# Replacements in an antibody Fv against feruloyl esterase

Target, feruloyl esterase (possibly one domain): MSDADLPECGVARFLLLFDGPWATLIVRELLHGPRRFGELRASLPGISAHTLTSRLRMFESRGIVTRRAYPEVPPRVVYELTDLGKGLRPVLDAMNEWGASAPASAFASPHPGASPGR

Starting Fv: VH: QVQLQQSGGGLVQPGGSMKIFCAASGFTFEDYDMDWVRQSPEKGLEWVAEILIEINGFETYYAESVKGRFTITRDDSKSRMSLQMNSLRAEDTGIYYCSGSKKDLEYWGQGTTVTVSS VL: DIQLTQTPLSLPVSLGDQASISCRSSQSVLNQLGQNLLHWYLQKPGQSPKLLIYKASNRASGVPDRFSGSGSGTDFTLKISSVEAEDLGVYFCSQTFRWPTFGGGTKLEIK

Computed backbone of the complex, before any changes:
């Protein structure tokens, strides 16, 4: 996407970078410091290794994360947020606060059946 | 057509060593993390080891029961995974399956029998 | 380690019967996105295990709709609405909330 095609809205720009249920949770984990792939996967139960790899590749290409391969046997690969990525801390804090305060009813699935008093 | 073709195995004495193999075809092997799972009458199905793809440093993980004795490796140029098993014990006896992971152990090989007996 | 306990160990049925298999986890396998990381496999005689149900209730590709999974947290059930001869074998539950572990298996036997 060229600069001329970028949305004017900052929220829309954010959504171009962060897509799907795992993207912001991965950043949340990396806000705790550099992580090996295995450490990230362990902290995110249910994420497939394929999905985690795909998201980390995207974050690296977008300048959100750096990948470092240290010369060990086998090589040690570590992921770390860039300054751009670290700037998401106040966003994730706000998301967490709002989510924690939302009533349980907001998460109820649509259901059959009548409600009393209607 | 996804295929995981296994080879190796057989009878080995306690304390001995053995190497088993898994050859892949019908998919892009270098994009798949690979696992070994074994099956015995006494313990049932038991996850053994995993090796990640190259971008994640070929990082390896082992069940506690085999850690330090087993070594999982892969050769992406040959689309092949191997498990080197040293210091074998009677409880390592079983059928060893390789599995390719994009979804939680979705593809399985045919199994290779390893018998550790004096 | 998360232990998975399956009941019954053996389940003899007639063709056309409904079958129900239980899996109980020693701790919750519900993740932070509300997914239950509990899966079901069938191992037919002489074959390797094959995935039937993933994340408690989702049928894998090619699995007939007579198979259904339910449950949450620690208690899970696999149901077969009308058993066919091809369903014979051993059923395993598995969890991927932590390092994979498997239930002890339930042998489905046709009378």
């Amino acid at each position: 996407m060229s600069d001329a095609d970028l949305p004017e809205c900052g929220v829309a720009r954010f959504l171009l970078l962060f897509d799907g249920p795992w993207a912001t949770l991965i950043v949340r984990e990396l806000l705790h410091g550099p992580r090996r792939f295995g450490e990230l996967r362990a902290s995110l139960p249910g994420i497939s290794a394929h999905t985690l790899t795909s998201r980390l590749r995207m974050f690296e290409s977008r300048g959100i994360v750096t990948r470092r391969a240290y010369p060990e046997v086998p090589p040690r690969v570590v992921y770390e947020l860039t300054d751009l990525g670290k700037g998401l801390r106040p966003v994730l804090d706000a998301m967490n606060e709002w989510g924690a305060s939302a009533p349980a009813s907001a998460f109820a699935s649509p259901h059959p059946g009548a409600s009393p008093g209607r | 057509q996804v295929q995981l073709q296994q080879s190796g195995g057989g009878l080995v004495q306690p304390g001995g060593s053995m190497k088993i193999f898994c050859a892949a075809s019908g998919f892009t092997f270098e994009d798949y993390d690979m696992d070994w799972v074994r099956q015995s009458p006494e313990k049932g199905l038991e996850w053994v080891a995993e090796i990640l793809i190259e971008i994640n440093g070929f990082e390896t993980y082992y069940a506690e029961s085999v850690k330090g004795r087993f070594t999982i490796t892969r050769d992406d140029s040959k689309s092949r995974m191997s498990l080197q098993m040293n210091s074998l014990r009677a409880e390592d006896t079983g059928i060893y399956y390789c599995s390719g992971s994009k979804k939680d152990l979705e593809y399985w090989g045919q199994g290779t029998t390893v018998t550790v007996s004096s | 380690d998360i232990q998975l306990t399956q009941t019954p160990l053996s389940l003899p049925v007639s063709l056309g019967d409904q079958a129900s298999i239980s899996c109980r986890s020693s701790q919750s396998v519900l993740n932070q996105l509300g997914q239950n990381l509990l899966h079901w496999y069938l191992q037919k005689p002489g074959q390797s295990p094959k995935l039937l149900i993933y994340k408690a209730s989702n049928r894998a590709s090619g699995v007939p709709d007579r198979f259904s999974g339910s449950g949450s947290g620690t208690d899970f059930t696999l149901k077969i609405s009308s058993v066919e001869a091809e369903d014979l074998g051993v059923y395993f539950c598995s969890q991927t909330f932590r390092w994979p572990t498997f239930g002890g298996g339930t042998k489905l036997e046709i009378k």

The site was largely helical, with adjoining strands and loops. Heavy CDR-H2 faced Phe37, Thr53, Tyr79 and several arginines, while light CDR-L1 and CDR-L3 covered the area around Trp22 and Pro45. Antibody residues are marked heavy or light and numbered sequentially along each chain; unmarked residues are the target's.

All structures and outcomes here were computed, not measured. Each step was compared with the template, the best design up to that point.

## Step 1: heavy I55E

Heavy I55E had a positive predicted effect and entered the template. The CDR-H2 isoleucine had lain against Arg57 and Arg67. Glutamate kept the Arg57 packing and a backbone hydrogen bond to Arg67, and added a salt bridge to Arg57, plausibly suiting this basic patch.

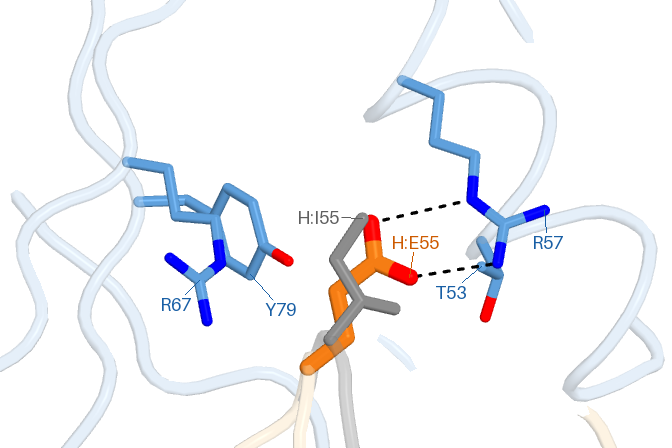
Heavy I55E near Arg57 and Arg67, with the old side chain gray, the new one orange and target residues blue. These views use one predicted model apiece and draw its polar contacts as dashes; a bond that most other predictions lack is treated as absent in the text.

## Step 2: heavy E55M

Heavy E55M was predicted to be harmless but no gain, so glutamate stayed. Methionine traded the salt bridge for packing against Thr53, Leu56 and Arg67 and a backbone hydrogen bond to Tyr79. Broader contact apparently could substitute for charge.

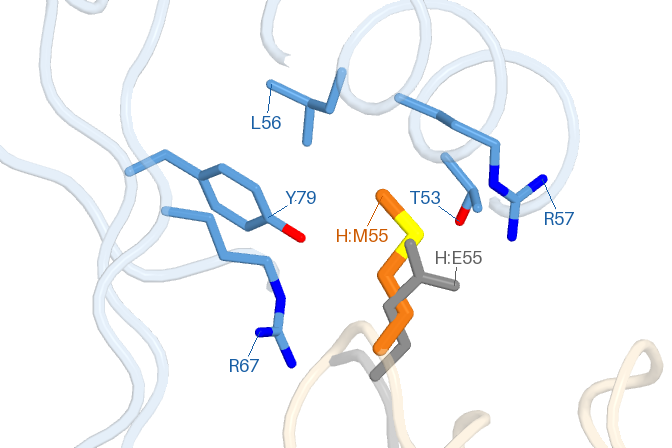
Heavy E55M among Thr53, Leu56, Arg57, Arg67 and Tyr79.

## Step 3: light N31T and L37M

With light N31T and L37M, the Fv was more likely to bind, by the model, and both were kept. The old CDR-L1 residues had only grazed the target. Now light Thr31 rested on Trp22 and Gly46, light Met37 reached Gly46, and light Gln35 gained a hydrogen bond to Trp22. The pair probably fitted more closely.

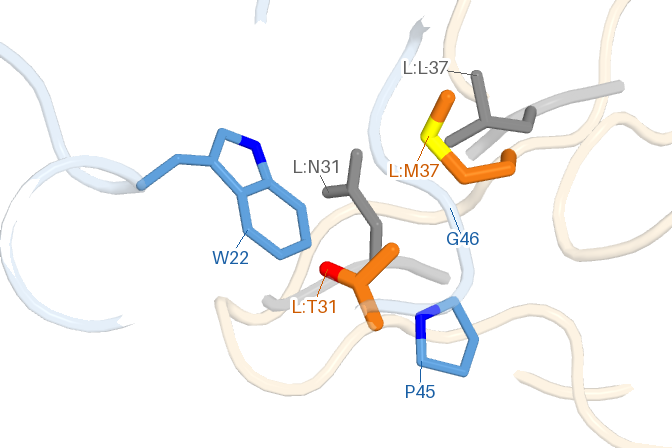
Light N31T and L37M beside Trp22, Pro45 and Gly46.

## Step 4: heavy D104L and light F97W

The predicted effect of heavy D104L with light F97W was negative. In CDR-H3, aspartate had brushed Ser48, and leucine found no lasting partner. In CDR-L3, tryptophan kept phenylalanine's Pro45 packing and backbone hydrogen bond to Gly46. Light Gln35 lost its bond to Trp22, but neither replacement could be singled out.

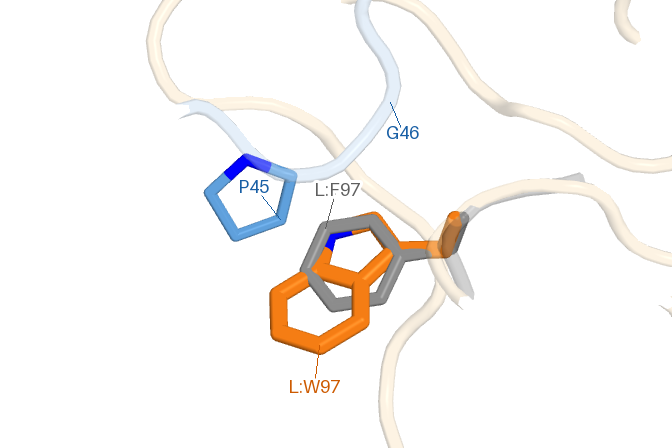
Light F97W beside Pro45 and Gly46.

## Step 5: heavy G57K and light L33F

Heavy G57K with light L33F was predicted to be very harmful. Phenylalanine touched Pro21, Trp22 and Leu25, as leucine had. Lysine reached Pro75 and Val77, which glycine had skimmed, but brought positive charge near Arg67, and heavy Glu59 lost its salt bridge to Arg36. Repulsion may have contributed.

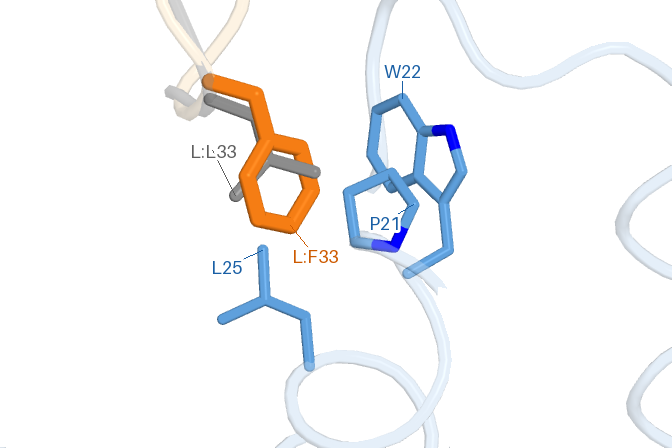
Light L33F against Pro21, Trp22 and Leu25.

## Step 6: light F97Y

Light F97Y had a neutral predicted effect and was not adopted. Tyrosine reproduced the Pro45 and Gly46 contacts, and its hydroxyl added no evident interaction.

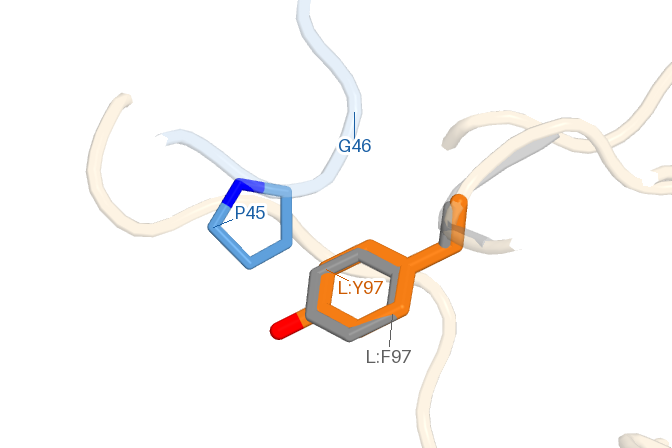
Light F97Y next to Pro45 and Gly46.

## Step 7: heavy D31Q and light L33K

Heavy D31Q and light L33K left the Fv less likely to bind, by the model. Glutamine gave up the CDR-H1 aspartate's salt bridge to Arg57. Lysine lost leucine's contact with Leu25 and put a charge beside nonpolar Pro21 and Trp22. Either replacement could have been costly.

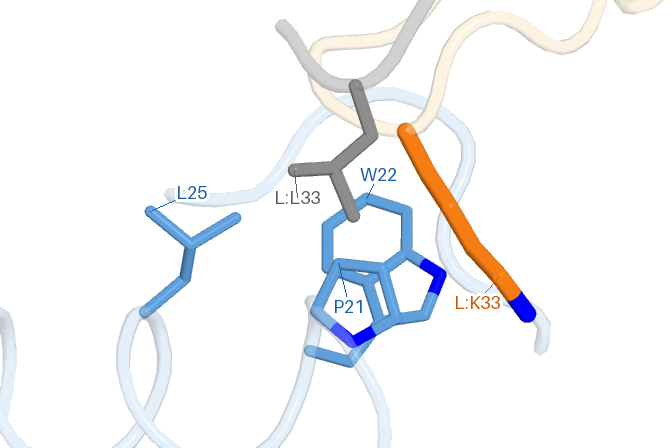
Light L33K near Pro21, Trp22 and Leu25.

## Step 8: heavy D33T

Heavy D33T made no predicted difference, and the template stood. Aspartate had lain at the fringe of Ala49 and His50, and threonine only grazed Ala49, so little seemed at stake.

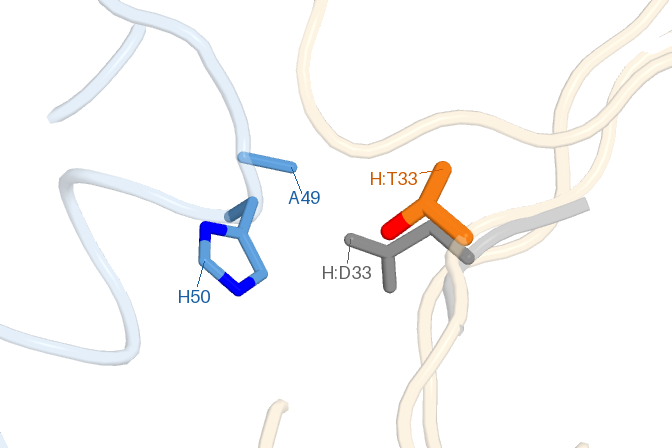
Heavy D33T near Ala49 and His50.

## Step 9: light L33F and R98A

Together, light L33F and R98A were predicted to be harmful. Phenylalanine again matched leucine's contacts, while alanine lost the arginine's packing on Pro45. That loss offered one explanation, though phenylalanine was never tested alone.

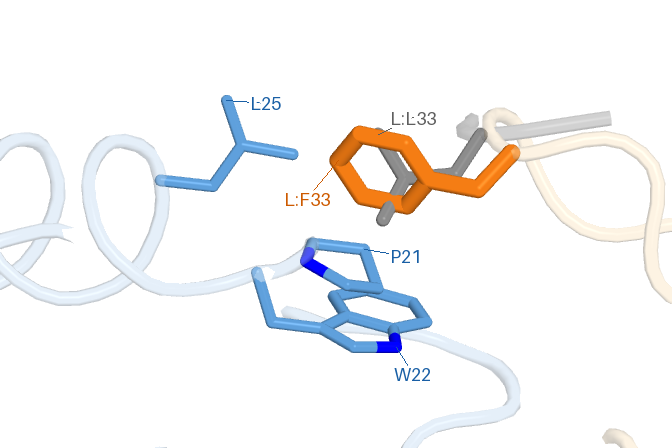
Light L33F beside Pro21, Trp22 and Leu25.

## Step 10: heavy N56S

The predicted effect of heavy N56S was strongly negative. Asparagine had sat against Phe37 and hydrogen-bonded to Thr53 and Tyr79. Serine kept the first two contacts but lost Tyr79, and heavy Glu59 lost its hydrogen bond to the Gly38 backbone. Serine may have been too small for this space.

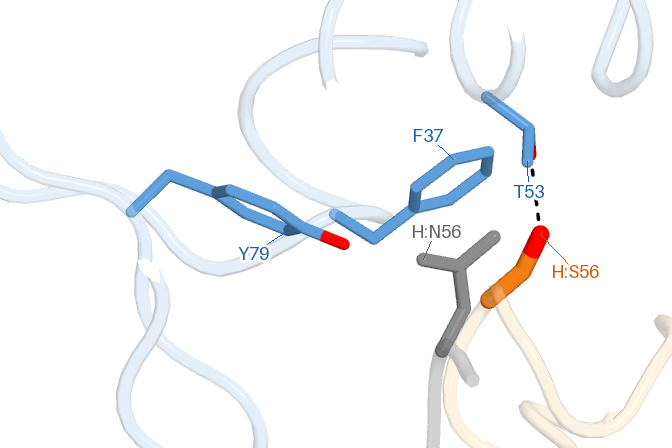
Heavy N56S among Phe37, Thr53 and Tyr79.

## Step 11: heavy N56V and light L33V

Heavy N56V with light L33V was predicted to be helpful, and both joined the template. Heavy Val56 gave up asparagine's hydrogen bonds and packed against Phe37 and Thr53, suggesting that filling the space could replace polar bonding. Light Val33 held Pro21 and Trp22 but let go of Leu25. Heavy Lys103 gained a backbone hydrogen bond to His50. The credit belonged to the pair.

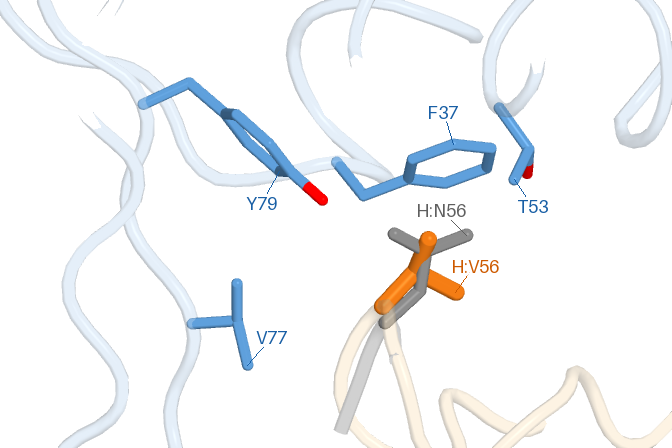
Heavy N56V among Phe37, Thr53, Val77 and Tyr79.

## Step 12: light V33K and F97Y

Light V33K with F97Y made the Fv much less likely to bind, by the model. Tyrosine retained phenylalanine's contacts and had been neutral on an earlier template, so suspicion fell on lysine. It added Leu25 to valine's contacts, but its charge probably suited this nonpolar patch poorly.

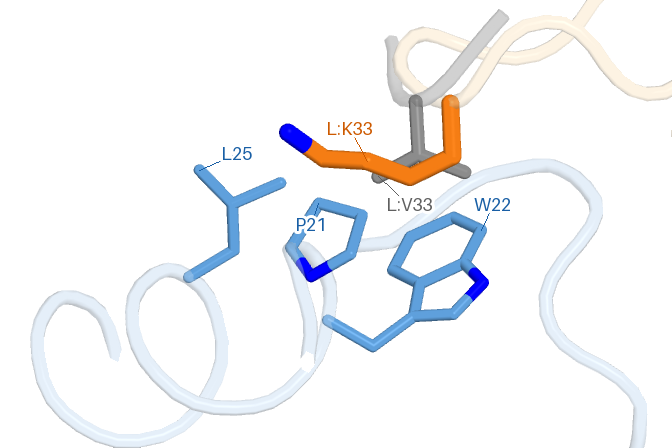
Light V33K against Pro21, Trp22 and Leu25.

## Step 13: light Q35E and W99L

Light Q35E and W99L were predicted to be harmless, without earning a place in the template. Glutamate lost glutamine's hydrogen bond to Trp22, which therefore looked dispensable. Neither tryptophan nor leucine at light 99 held a lasting target contact.

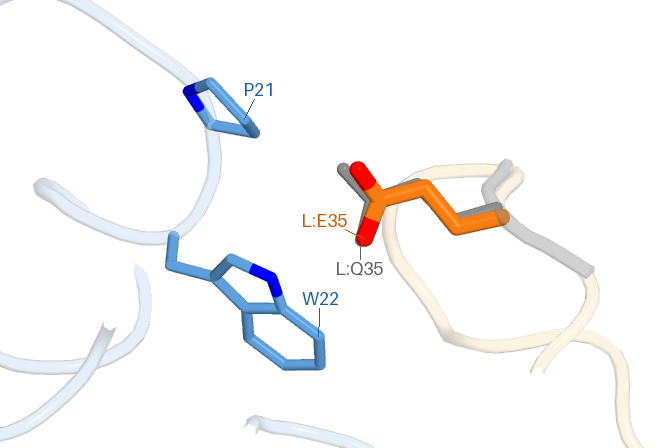
Light Q35E near Pro21 and Trp22.

## Step 14: heavy V56A

Heavy V56A had a negative predicted effect. Alanine still touched Phe37 but no longer reached Thr53. As with serine, a small side chain seemed to leave the space underfilled.

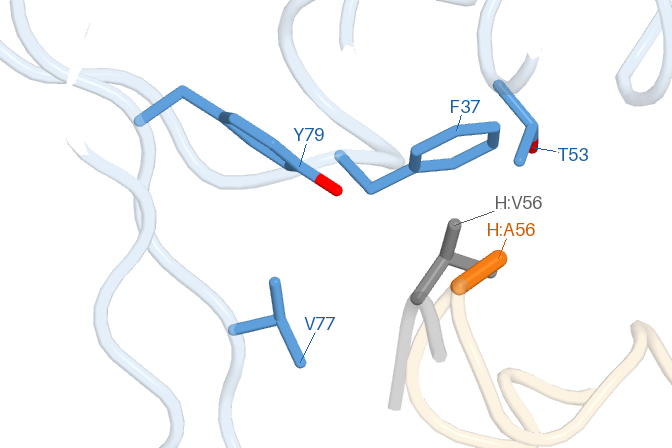
Heavy V56A among Phe37, Thr53, Val77 and Tyr79.

## Step 15: heavy G57V and E59R

The model rated heavy G57V with E59R as harmful. Valine packed on Val77, which glycine had only skimmed. Arginine forfeited glutamate's Arg36 salt bridge, Phe37 packing and Gly38 hydrogen bond. Reversing the charge beside Arg36 was a plausible cause, though it was not isolated.

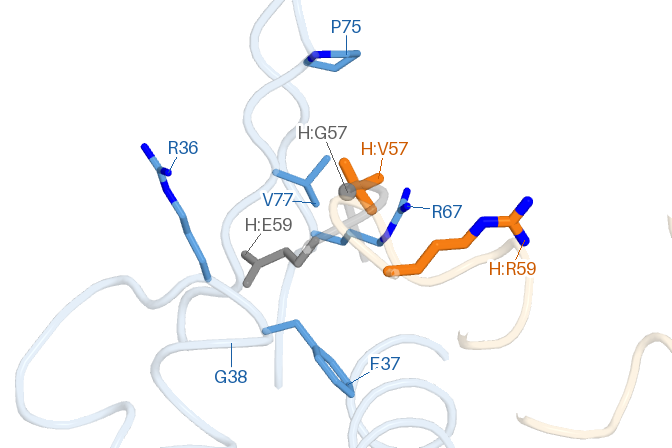
Heavy G57V and E59R with Arg36, Phe37, Gly38 and Val77.

## Step 16: light T31N and Q32L

For light T31N with Q32L, the predicted effect was negative. Asparagine kept threonine's packing and added a hydrogen bond to the Gly46 backbone. Leucine exchanged glutamine's hydrogen bond to Arg28 for contact with Trp22 and Leu25, and light Gln35 lost its bond to Trp22. The new contacts apparently did not compensate.

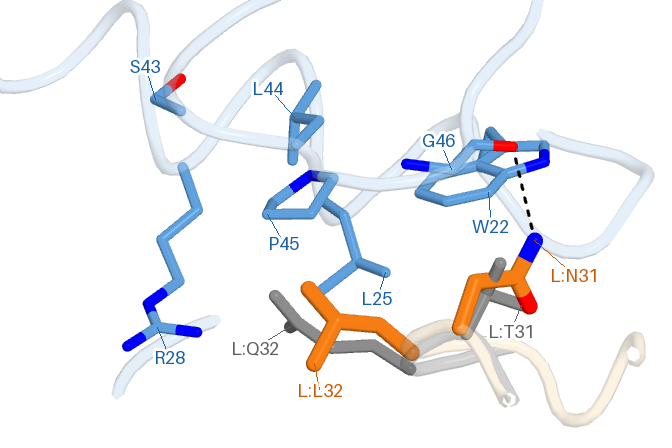
Light T31N and Q32L near Trp22, Leu25, Arg28 and Gly46.

## Step 17: heavy G57M

Heavy G57M left predicted binding about level, so glycine stayed. Methionine spread over Ala69, Pro71, Pro75 and Val77, well beyond glycine's reach, but heavy Glu59 lost its bonds to Arg36 and Gly38. Gains and losses may have cancelled.

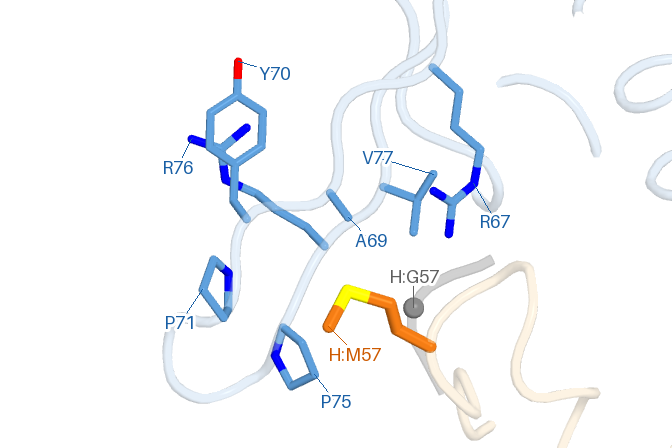
Heavy G57M against Ala69, Pro71, Pro75 and Val77.

## The final design

The best design came from step 11 and carried heavy I55E and N56V with light N31T, L33V and L37M. By the model, it was far more likely to bind than the starting Fv, and its interface was predicted with confidence.

Final Fv: VH: QVQLQQSGGGLVQPGGSMKIFCAASGFTFEDYDMDWVRQSPEKGLEWVAEILIEEVGFETYYAESVKGRFTITRDDSKSRMSLQMNSLRAEDTGIYYCSGSKKDLEYWGQGTTVTVSS VL: DIQLTQTPLSLPVSLGDQASISCRSSQSVLTQVGQNMLHWYLQKPGQSPKLLIYKASNRASGVPDRFSGSGSGTDFTLKISSVEAEDLGVYFCSQTFRWPTFGGGTKLEIK

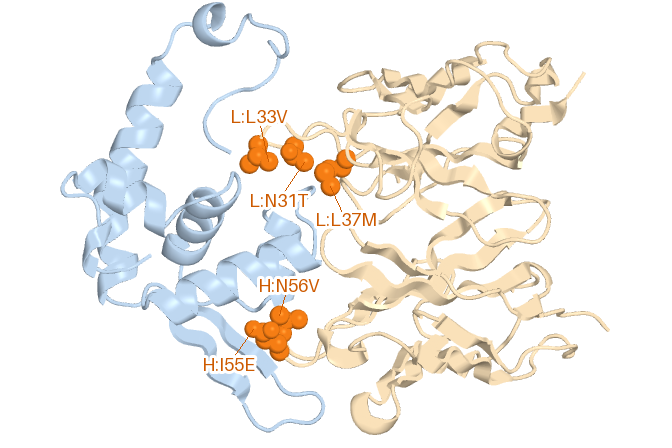
The final complex, with the target pale blue, the Fv pale orange and side chains that differ from the start as orange spheres.

## What the target wants

On the heavy chain, the predictions favored acidic residues facing the arginines: heavy Glu50 at Arg41, heavy Glu55 at Arg57 and heavy Glu59 at Arg36, although heavy Met55 served about as well as glutamate. Heavy 56 needed enough bulk to fill the space by Phe37 and Thr53, with valine in the best design.

On the light chain, they favored light Thr31 with light Met37 over Gly46, a compact nonpolar residue at light 33 on Pro21 and Trp22, and phenylalanine or tyrosine at light 97 on Pro45. Light Gln32 at Arg28 and light Arg98 on Pro45 looked worth keeping.

The clearest things to avoid were serine and alanine at heavy 56. On the weaker evidence of paired replacements, the predictions also disfavored positive charge at heavy 57, heavy 59 and light 33, and phenylalanine at light 33.